User: The target is the mobile element protein from Flavobacteriales.

Target sequence: MNNYQTSDKLREMRLNAMAELHTQYMKSKENHNLTTDEYLALLVDHEWEDRQNKKIDRLYKTAYFRQRLL

Starting nanobody, numbered sequentially: QVQLVESGGGSVQAGGSLRLSCAASGSTSSINVMAWFRQAPGKGREGVAVIYRFPITSDAVKGRFTISQDNAKNTLYLQMNSLKPEDTAMYYCAASSSSRLFLVFLGGTGDVYWGQGTQVTVSS

Folding the sequences together gives this model.
């Protein structure tokens, strides 16, 4: 079983930011001193922030297009 | 805009201690993650310690370096004990509004604020 199957499944589930962080963590081969809960928190925080930023971007584009149609 | 200024560097014999400080100014309310990096001559910049919800240190300095933060003063600290010649490097403070700094700490890429650096020299 290759080490990147988890990242591939995360991308298939549309959790791309989480997949990015997990892939980089596996590549580093360092900082394995994180607890399971700590590592999970980092993954979730990263995906959550990405989704909030994309939501803000969509709202900005919607407001921009409405302004131009007036 | 954020400005980061490091201090506390210097020369010390192996086994000694130093304490680095990083003062943040400007739009500091946007800072969510802070870290220390270092760059030795002829090498790339590497992560040393990062603090967000909890401190994380690199394997190279685990047990010897401690990262801490004073939110009231917008100041990041690095306590360096049991210093070795291998710790000789320019030490940089970094900050970000984003968990992207964790990717940079792990060797990835991303935009972060950098300080100018403070030199640490450890002689045998």
């Amino acid at each position: 079983m290759n080490n990147y199957q988890t990242s591939d499944k995360l991308r298939e589930m549309r959790l791309n930011a989480m997949a990015e962080l997990h892939t980089q963590y596996m590549k580093s081969k360092e900082n394995h001193n994180l607890t399971t809960d700590e590592y999970l928190a980092l993954l979730v925080d990263h995906e959550w922030e990405d989704r909030q930023n994309k939501k803000i971007d969509r709202l900005y584009k919607t407001a921009y297009f409405r302004q131009r149609l007036l | 805009q954020v400005q980061l200024v490091e201090s506390g560097g210097g020369s010390v014999q192996a086994g000694g201690s130093l304490r680095l400080s990083c003062a943040a100014s400007g739009s500091t309310s946007s800072i969510n993650v802070m870290a220390w990096f270092r760059q030795a001559p002829g090498k790339g910049r590497e992560g040393v310690a990062v603090i967000y919800r909890f401190p994380i240190t690199s394997d190279a300095v685990k047990g010897r370096f401690t990262i801490s933060q004073d939110n009231a003063k917008n100041t990041l600290y690095l306590q360096m004990n049991s210093l070795k010649p291998e710790d000789t490097a320019m030490y940089y403070c970094a900050a970000s509004s984003s968990s992207r700094l964790f990717l940079v700490f792990l060797g990835g890429t991303g935009d972060v604020y950098w300080g100018q650096g403070t030199q640490v020299t450890v002689s045998s």

Expert: All structures and binding effects here are model predictions, and experiments might show something different.

User: What do Tyr52Gly and Gly107Ser do to the nanobody?

Expert: Predicted binding is reduced, and the variant cannot be placed reliably. In the starting design, our template, CDR2's Tyr52 rests against the target's Asp45, while CDR3's Gly107 grazes its Gln24. Losing the ring or crowding the loop could be responsible.

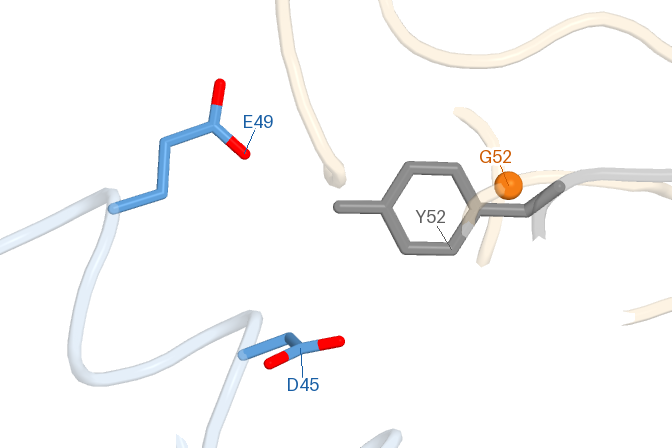
Tyr52Gly near target Asp45 and Glu49, with old side chains gray, new ones orange and target residues blue. Throughout, dashed lines are the polar contacts of just the one model drawn; the text counts only contacts that most of the models share.

User: What about Ser58Ala in CDR2?

Expert: Predicted binding is essentially unchanged, so the template stays. Serine only brushes the target's Glu30, and alanine brushes Glu30 and His32, suggesting the hydroxyl contributes little.

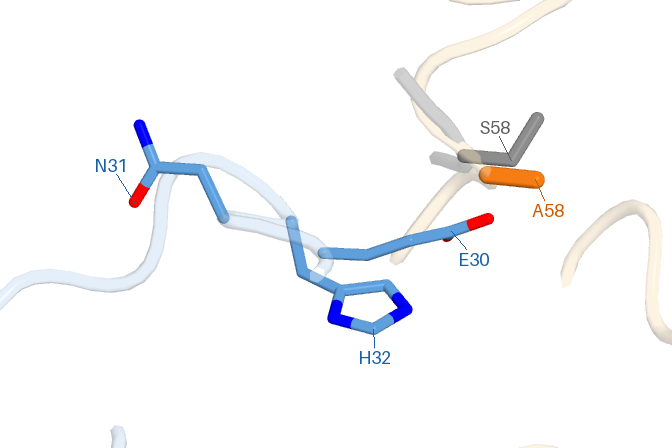
Ser58Ala beside target Glu30, Asn31 and His32.

User: And Arg53Phe with Leu106Lys?

Expert: This variant underperforms badly in silico, with no dependable pose. CDR2 loses Arg53's salt bridge to the target's Asp45. In CDR3, a charged lysine replaces a leucine nestled against the target's helical Gln24, Tyr25 and Ser28. Either could be costly.

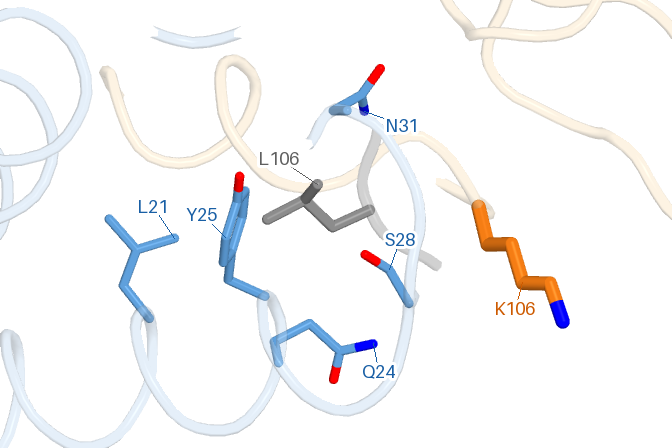
Leu106Lys, overlaid on the template's pose, near target Gln24, Tyr25 and Ser28.

User: How do Ser99Ile and Leu106Ala in CDR3 fare?

Expert: Predicted binding is sharply reduced, and the pose is uncertain. Isoleucine lacks the hydroxyl with which Ser99 hydrogen-bonds to the target's His46 and Glu49, and alanine probably leaves leucine's space unfilled.

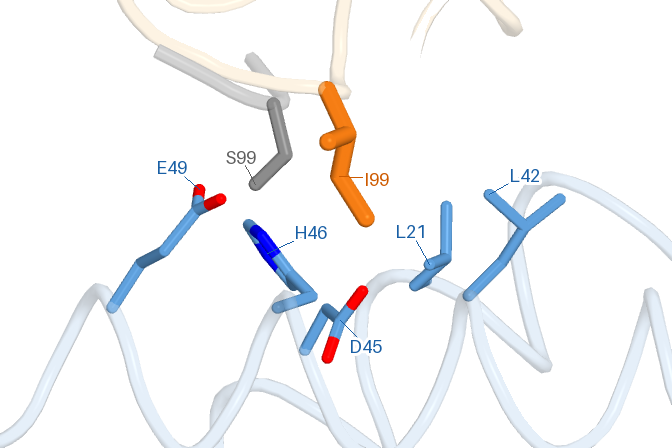
Ser99Ile near target Asp45, His46 and Glu49.

User: What happens with Phe105Tyr and Leu106Phe?

Expert: Predicted binding is improved, and this becomes the template. Phe105 had no stable contact, whereas Tyr105 packs against and hydrogen-bonds to the target's His32. Phe106 gives up leucine's Ser28 contact and backbone bond to Gln24, but spans the target's Leu21, Gln24, Tyr25, His32 and Leu42, a partly hydrophobic patch that plausibly suits a broad ring. The binder also gains hydrogen bonds from Tyr52 and Gly108 to target Asp45 and Gln24, respectively. Either mutation may contribute.

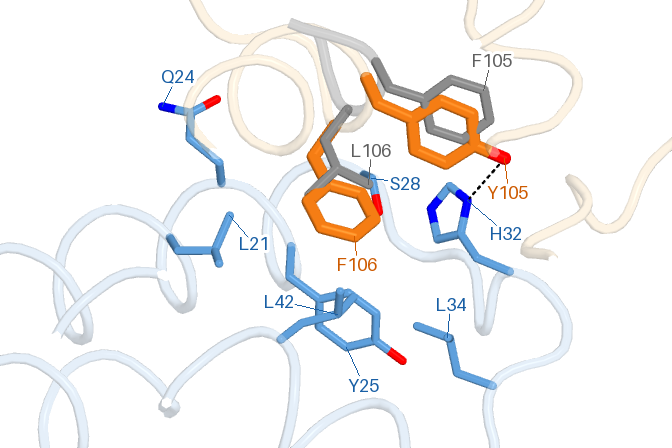
Leu106Phe and Phe105Tyr with target Leu21, Tyr25, His32 and Leu42.

User: Next, Ser98Gly with Gly107Leu?

Expert: The pair falls far below the template in silico and yields no trustworthy pose. These CDR3 residues only skimmed the target's Glu49 and Gln24, respectively, so contacts explain little. A distorted loop is one possibility.

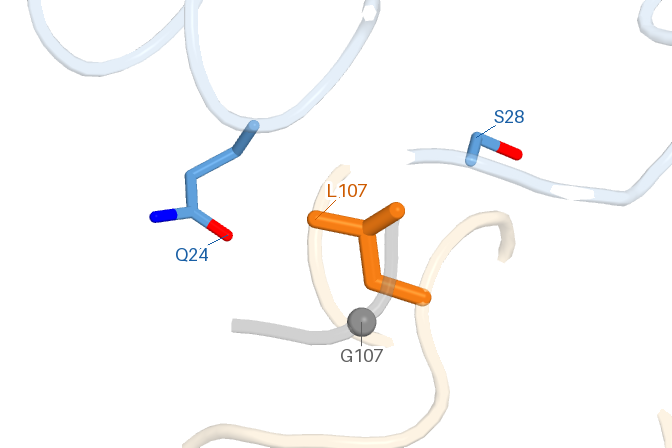
Gly107Leu near target Gln24 and Ser28.

User: What about Ile56Met and Ser99Leu?

Expert: Predicted binding is about the same, and neither is kept. In CDR2, Met56 retains the target's Leu34 and exchanges Leu42 for His32. Leu99 loses serine's side-chain hydrogen bonds but keeps the backbone bond to target Glu49 and lies against Asp45, His46 and Glu49. That packing may compensate.

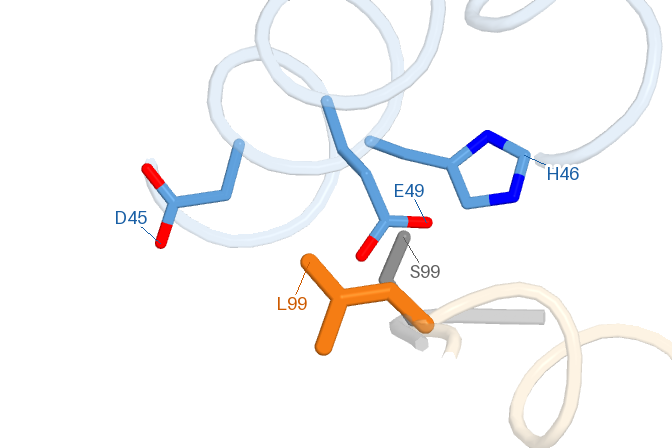
Ser99Leu against target Asp45, His46 and Glu49.

User: And Phe102Tyr alone?

Expert: It underperforms the template in silico. Both CDR3 rings touch the target's Leu21 and Leu42, a greasy setting that probably disfavors a hydroxyl. The binder's Tyr52 also loses its hold on target Leu42 and its hydrogen bond to Asp45.

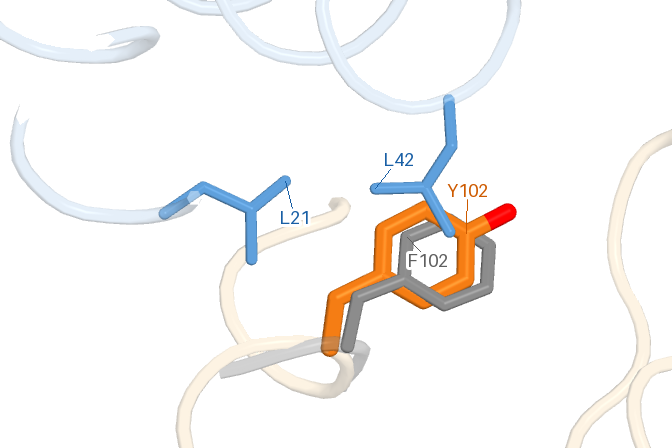
Phe102Tyr beside target Leu21 and Leu42.

User: What do Ser99Pro and Phe106Leu do?

Expert: Predicted binding is greatly reduced. Proline, with neither a hydroxyl nor a backbone NH, still touches the target's His46 and Glu49 but hydrogen-bonds to neither. Leu106 regains a backbone bond to target Gln24, yet falls short of Leu21 and Leu42.

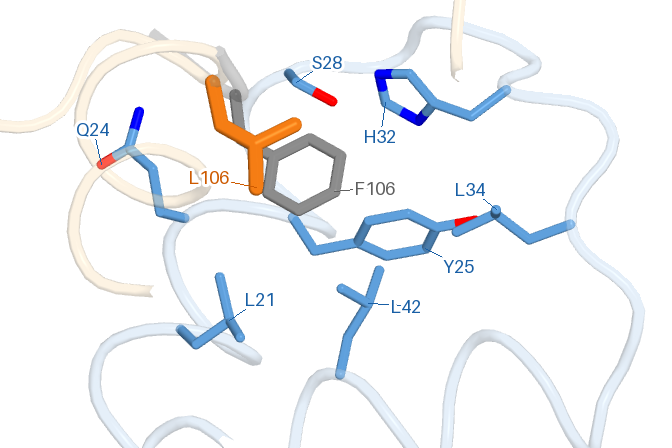
Phe106Leu with target Leu21, Gln24, Tyr25 and Leu42.

User: How about Ser99Thr?

Expert: It outperforms the template in silico and replaces it. Threonine preserves serine's hydrogen bonds to the target's His46 and Glu49 and adds packing against Glu49. The extra methyl likely gives a snugger fit against this helix without sacrificing the hydroxyl.

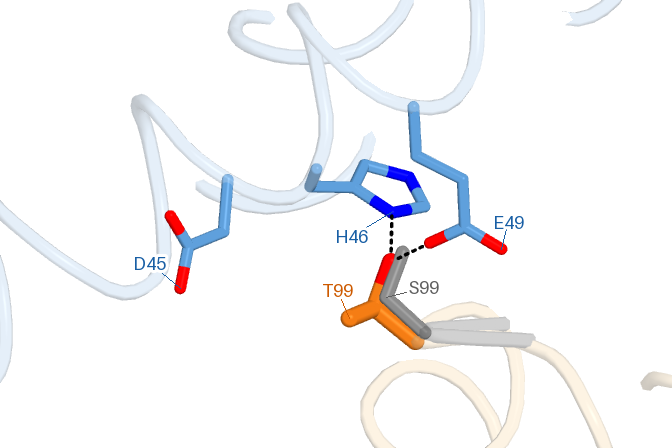
Ser99Thr beside target Asp45, His46 and Glu49.

User: And Phe54Lys with Phe106Tyr?

Expert: Predicted binding is effectively unchanged, so the template stands. In CDR2, Lys54 keeps phenylalanine's contacts with the target's Leu34 and Glu38, adding a salt bridge to Glu38 and a hydrogen bond to Asn33's backbone. Tyr106 gains target Ser28 but loses His32 and Leu42, and the binder's Thr57 releases target Asn33. Gains and losses may cancel.

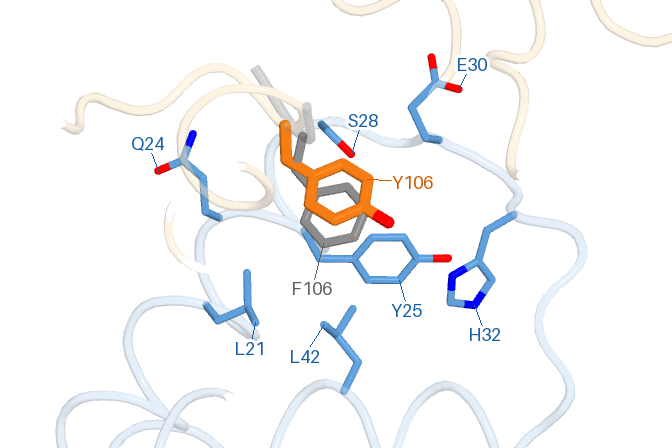
Phe106Tyr near target Leu21, Tyr25, Ser28 and His32.

User: What about Asn32Lys and Ile56Val?

Expert: Predicted binding is improved, making this the new template. The binder's Asn32 in CDR1 had no lasting contact, while lysine forms a salt bridge with the target's acidic Glu49. The smaller Val56 keeps isoleucine's contacts with the target's loop residues His32 and Leu34, and neighboring Thr57 gains a backbone-to-backbone hydrogen bond with His32. Charge pairing and a closer fit could both help.

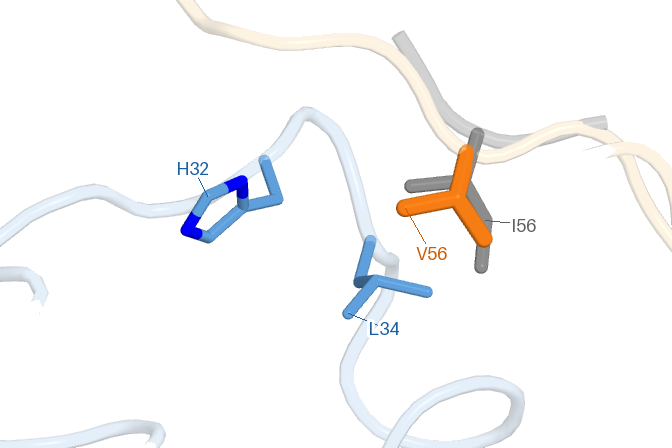
Ile56Val against target His32 and Leu34.

User: What does Gly108Asn do in CDR3?

Expert: Predicted binding is strongly reduced. Glycine's backbone hydrogen-bonds to the target's Gln24, whereas asparagine makes no persistent contact. The binder's Lys62 and Ser98 also lose bonds to target Asn33 and Glu49, respectively. The loop may need a shape that glycine adopts more easily.

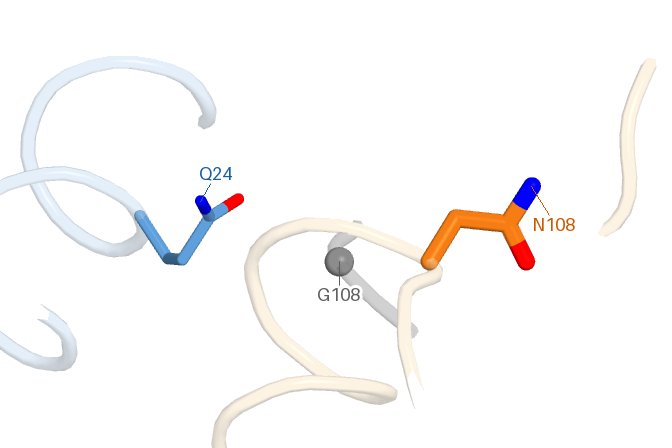
Gly108Asn near target Gln24.

User: And Tyr52Asn with Ser58Val?

Expert: The variant underperforms in silico. Tyr52 packed against the target's Leu42 and hydrogen-bonded to Asp45, which the shorter asparagine scarcely reaches. Val58 presses on target Glu30 and His32 where serine only grazed them, and adjacent Thr57 loses hydrogen bonds to that loop. Either change could explain the drop.

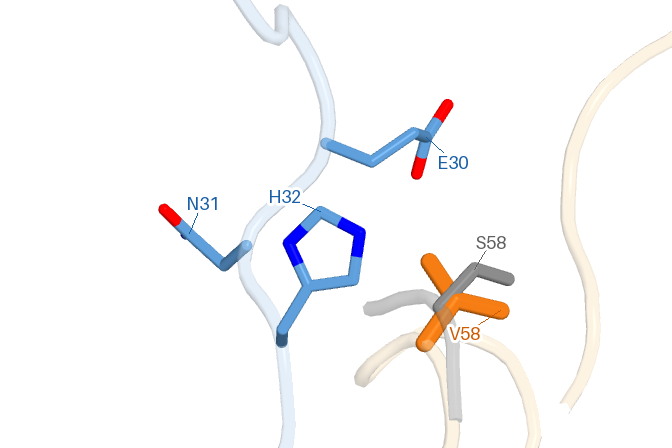
Ser58Val beside target Glu30, Asn31 and His32.

User: How do Tyr52Val and Phe106Ile compare?

Expert: With both, predicted binding is much reduced. Val52 keeps the target's Leu42 but loses Asp45. Ile106 makes a backbone bond to target Gln24 but misses Leu21 and Leu42, and the binder's Lys32 loses its salt bridge. These compact side chains seem unable to match the rings' reach.

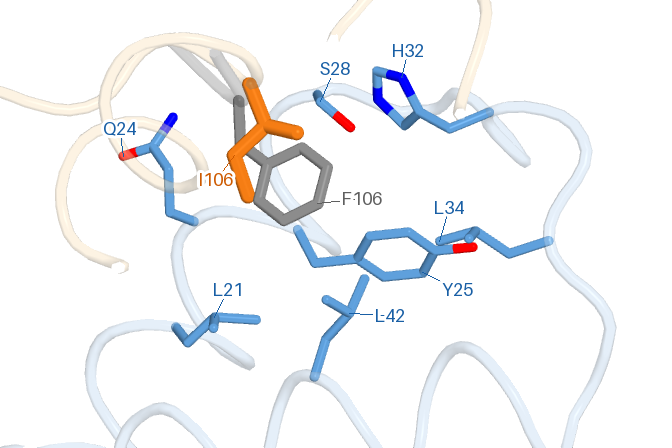
Phe106Ile with target Leu21, Gln24, Tyr25 and Leu42.

User: What about Thr57Ile and Leu103Pro?

Expert: They underperform by a wide margin in silico. Ile57 loses all of threonine's hydrogen bonds to the target's His32 and Asn33. In CDR3, Pro103 still touches target Glu20 and Leu21 but swaps Gln24 for His46, and may strain the loop. Their separate costs are unknown.

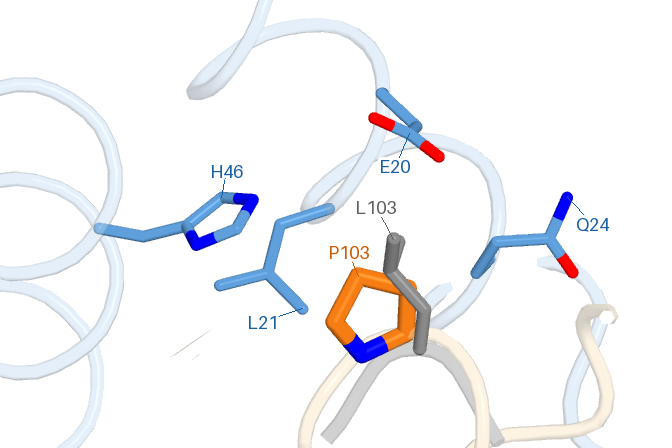
Leu103Pro near target Glu20, Leu21, Gln24 and His46.

User: And Pro55Ala with Phe106Leu?

Expert: Predicted binding is reduced. Neither residue at CDR2 position 55 holds a contact, while Leu106 again loses the target's Leu21 and Leu42. That points toward the missing ring, although removing proline could also loosen CDR2.

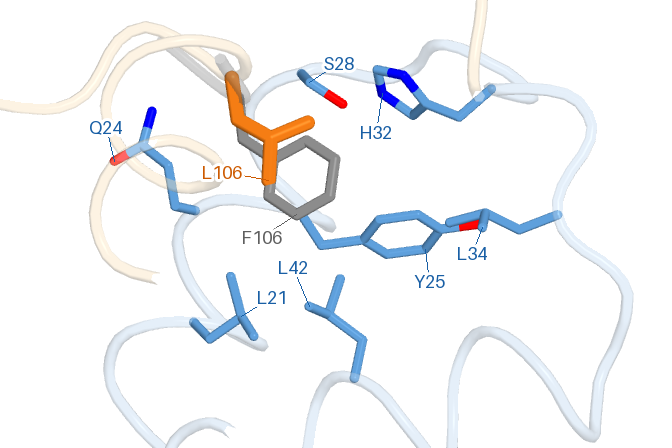
Phe106Leu among target Leu21, Tyr25, His32 and Leu42.

User: What happens with Tyr52Arg and Gly107Glu?

Expert: The variant heavily underperforms in silico, with no credible pose. Arginine might pair with the target's Asp45, but it removes the ring resting on Leu42. Glutamate adds bulk and charge where glycine skimmed target Gln24.

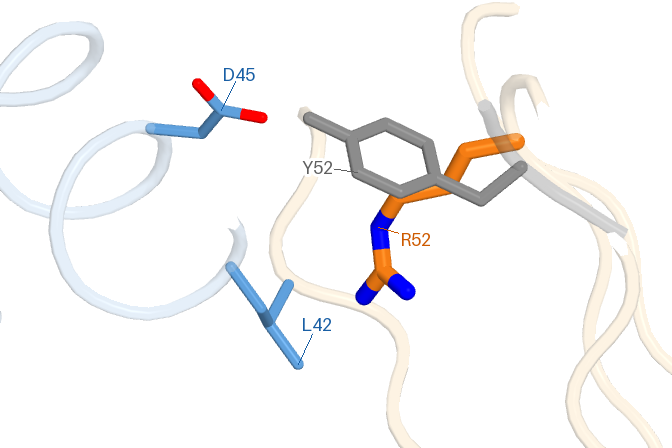
Tyr52Arg, overlaid on the template's pose, near target Leu42 and Asp45.

User: Which design comes out best?

Expert: The template carrying Asn32Lys, Ile56Val, Ser99Thr, Phe105Tyr and Leu106Phe far outperforms the starting nanobody in silico, with a confidently modelled interface.

Final sequence: QVQLVESGGGSVQAGGSLRLSCAASGSTSSIKVMAWFRQAPGKGREGVAVIYRFPVTSDAVKGRFTISQDNAKNTLYLQMNSLKPEDTAMYYCAASSSTRLFLVYFGGTGDVYWGQGTQVTVSS

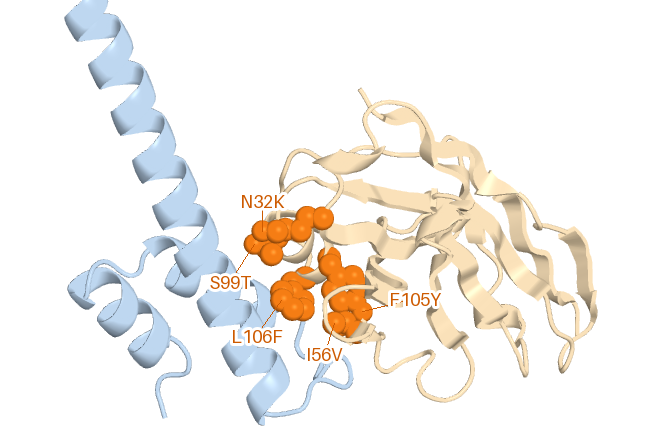
The final complex, target pale blue and binder pale orange, with mutated side chains as orange spheres.

User: What does this target want from a binder?

Expert: The predictions favor hydrophobic cover for the target's Leu21 and Leu42, from the binder's Phe102, Leu103 and Phe106. Tyrosines at binder positions 52 and 105 both pack and hydrogen-bond, to target Asp45 and His32 respectively.

The target's acidic residues pair with positive charges: binder Lys32 with Glu49, Arg53 with Asp45, and Arg100 with Glu20. Threonine is preferred at binder position 99, against the target's His46 and Glu49, while Val56 and Thr57 fit the target loop from His32 to Leu34.

The predictions argue against adding a hydroxyl to the binder's Phe102 or replacing Gly108 with asparagine. On weaker evidence, from paired mutations, they also disfavor replacing Tyr52 or Gly107, giving up the ring at 106, and putting proline at 99 or 103.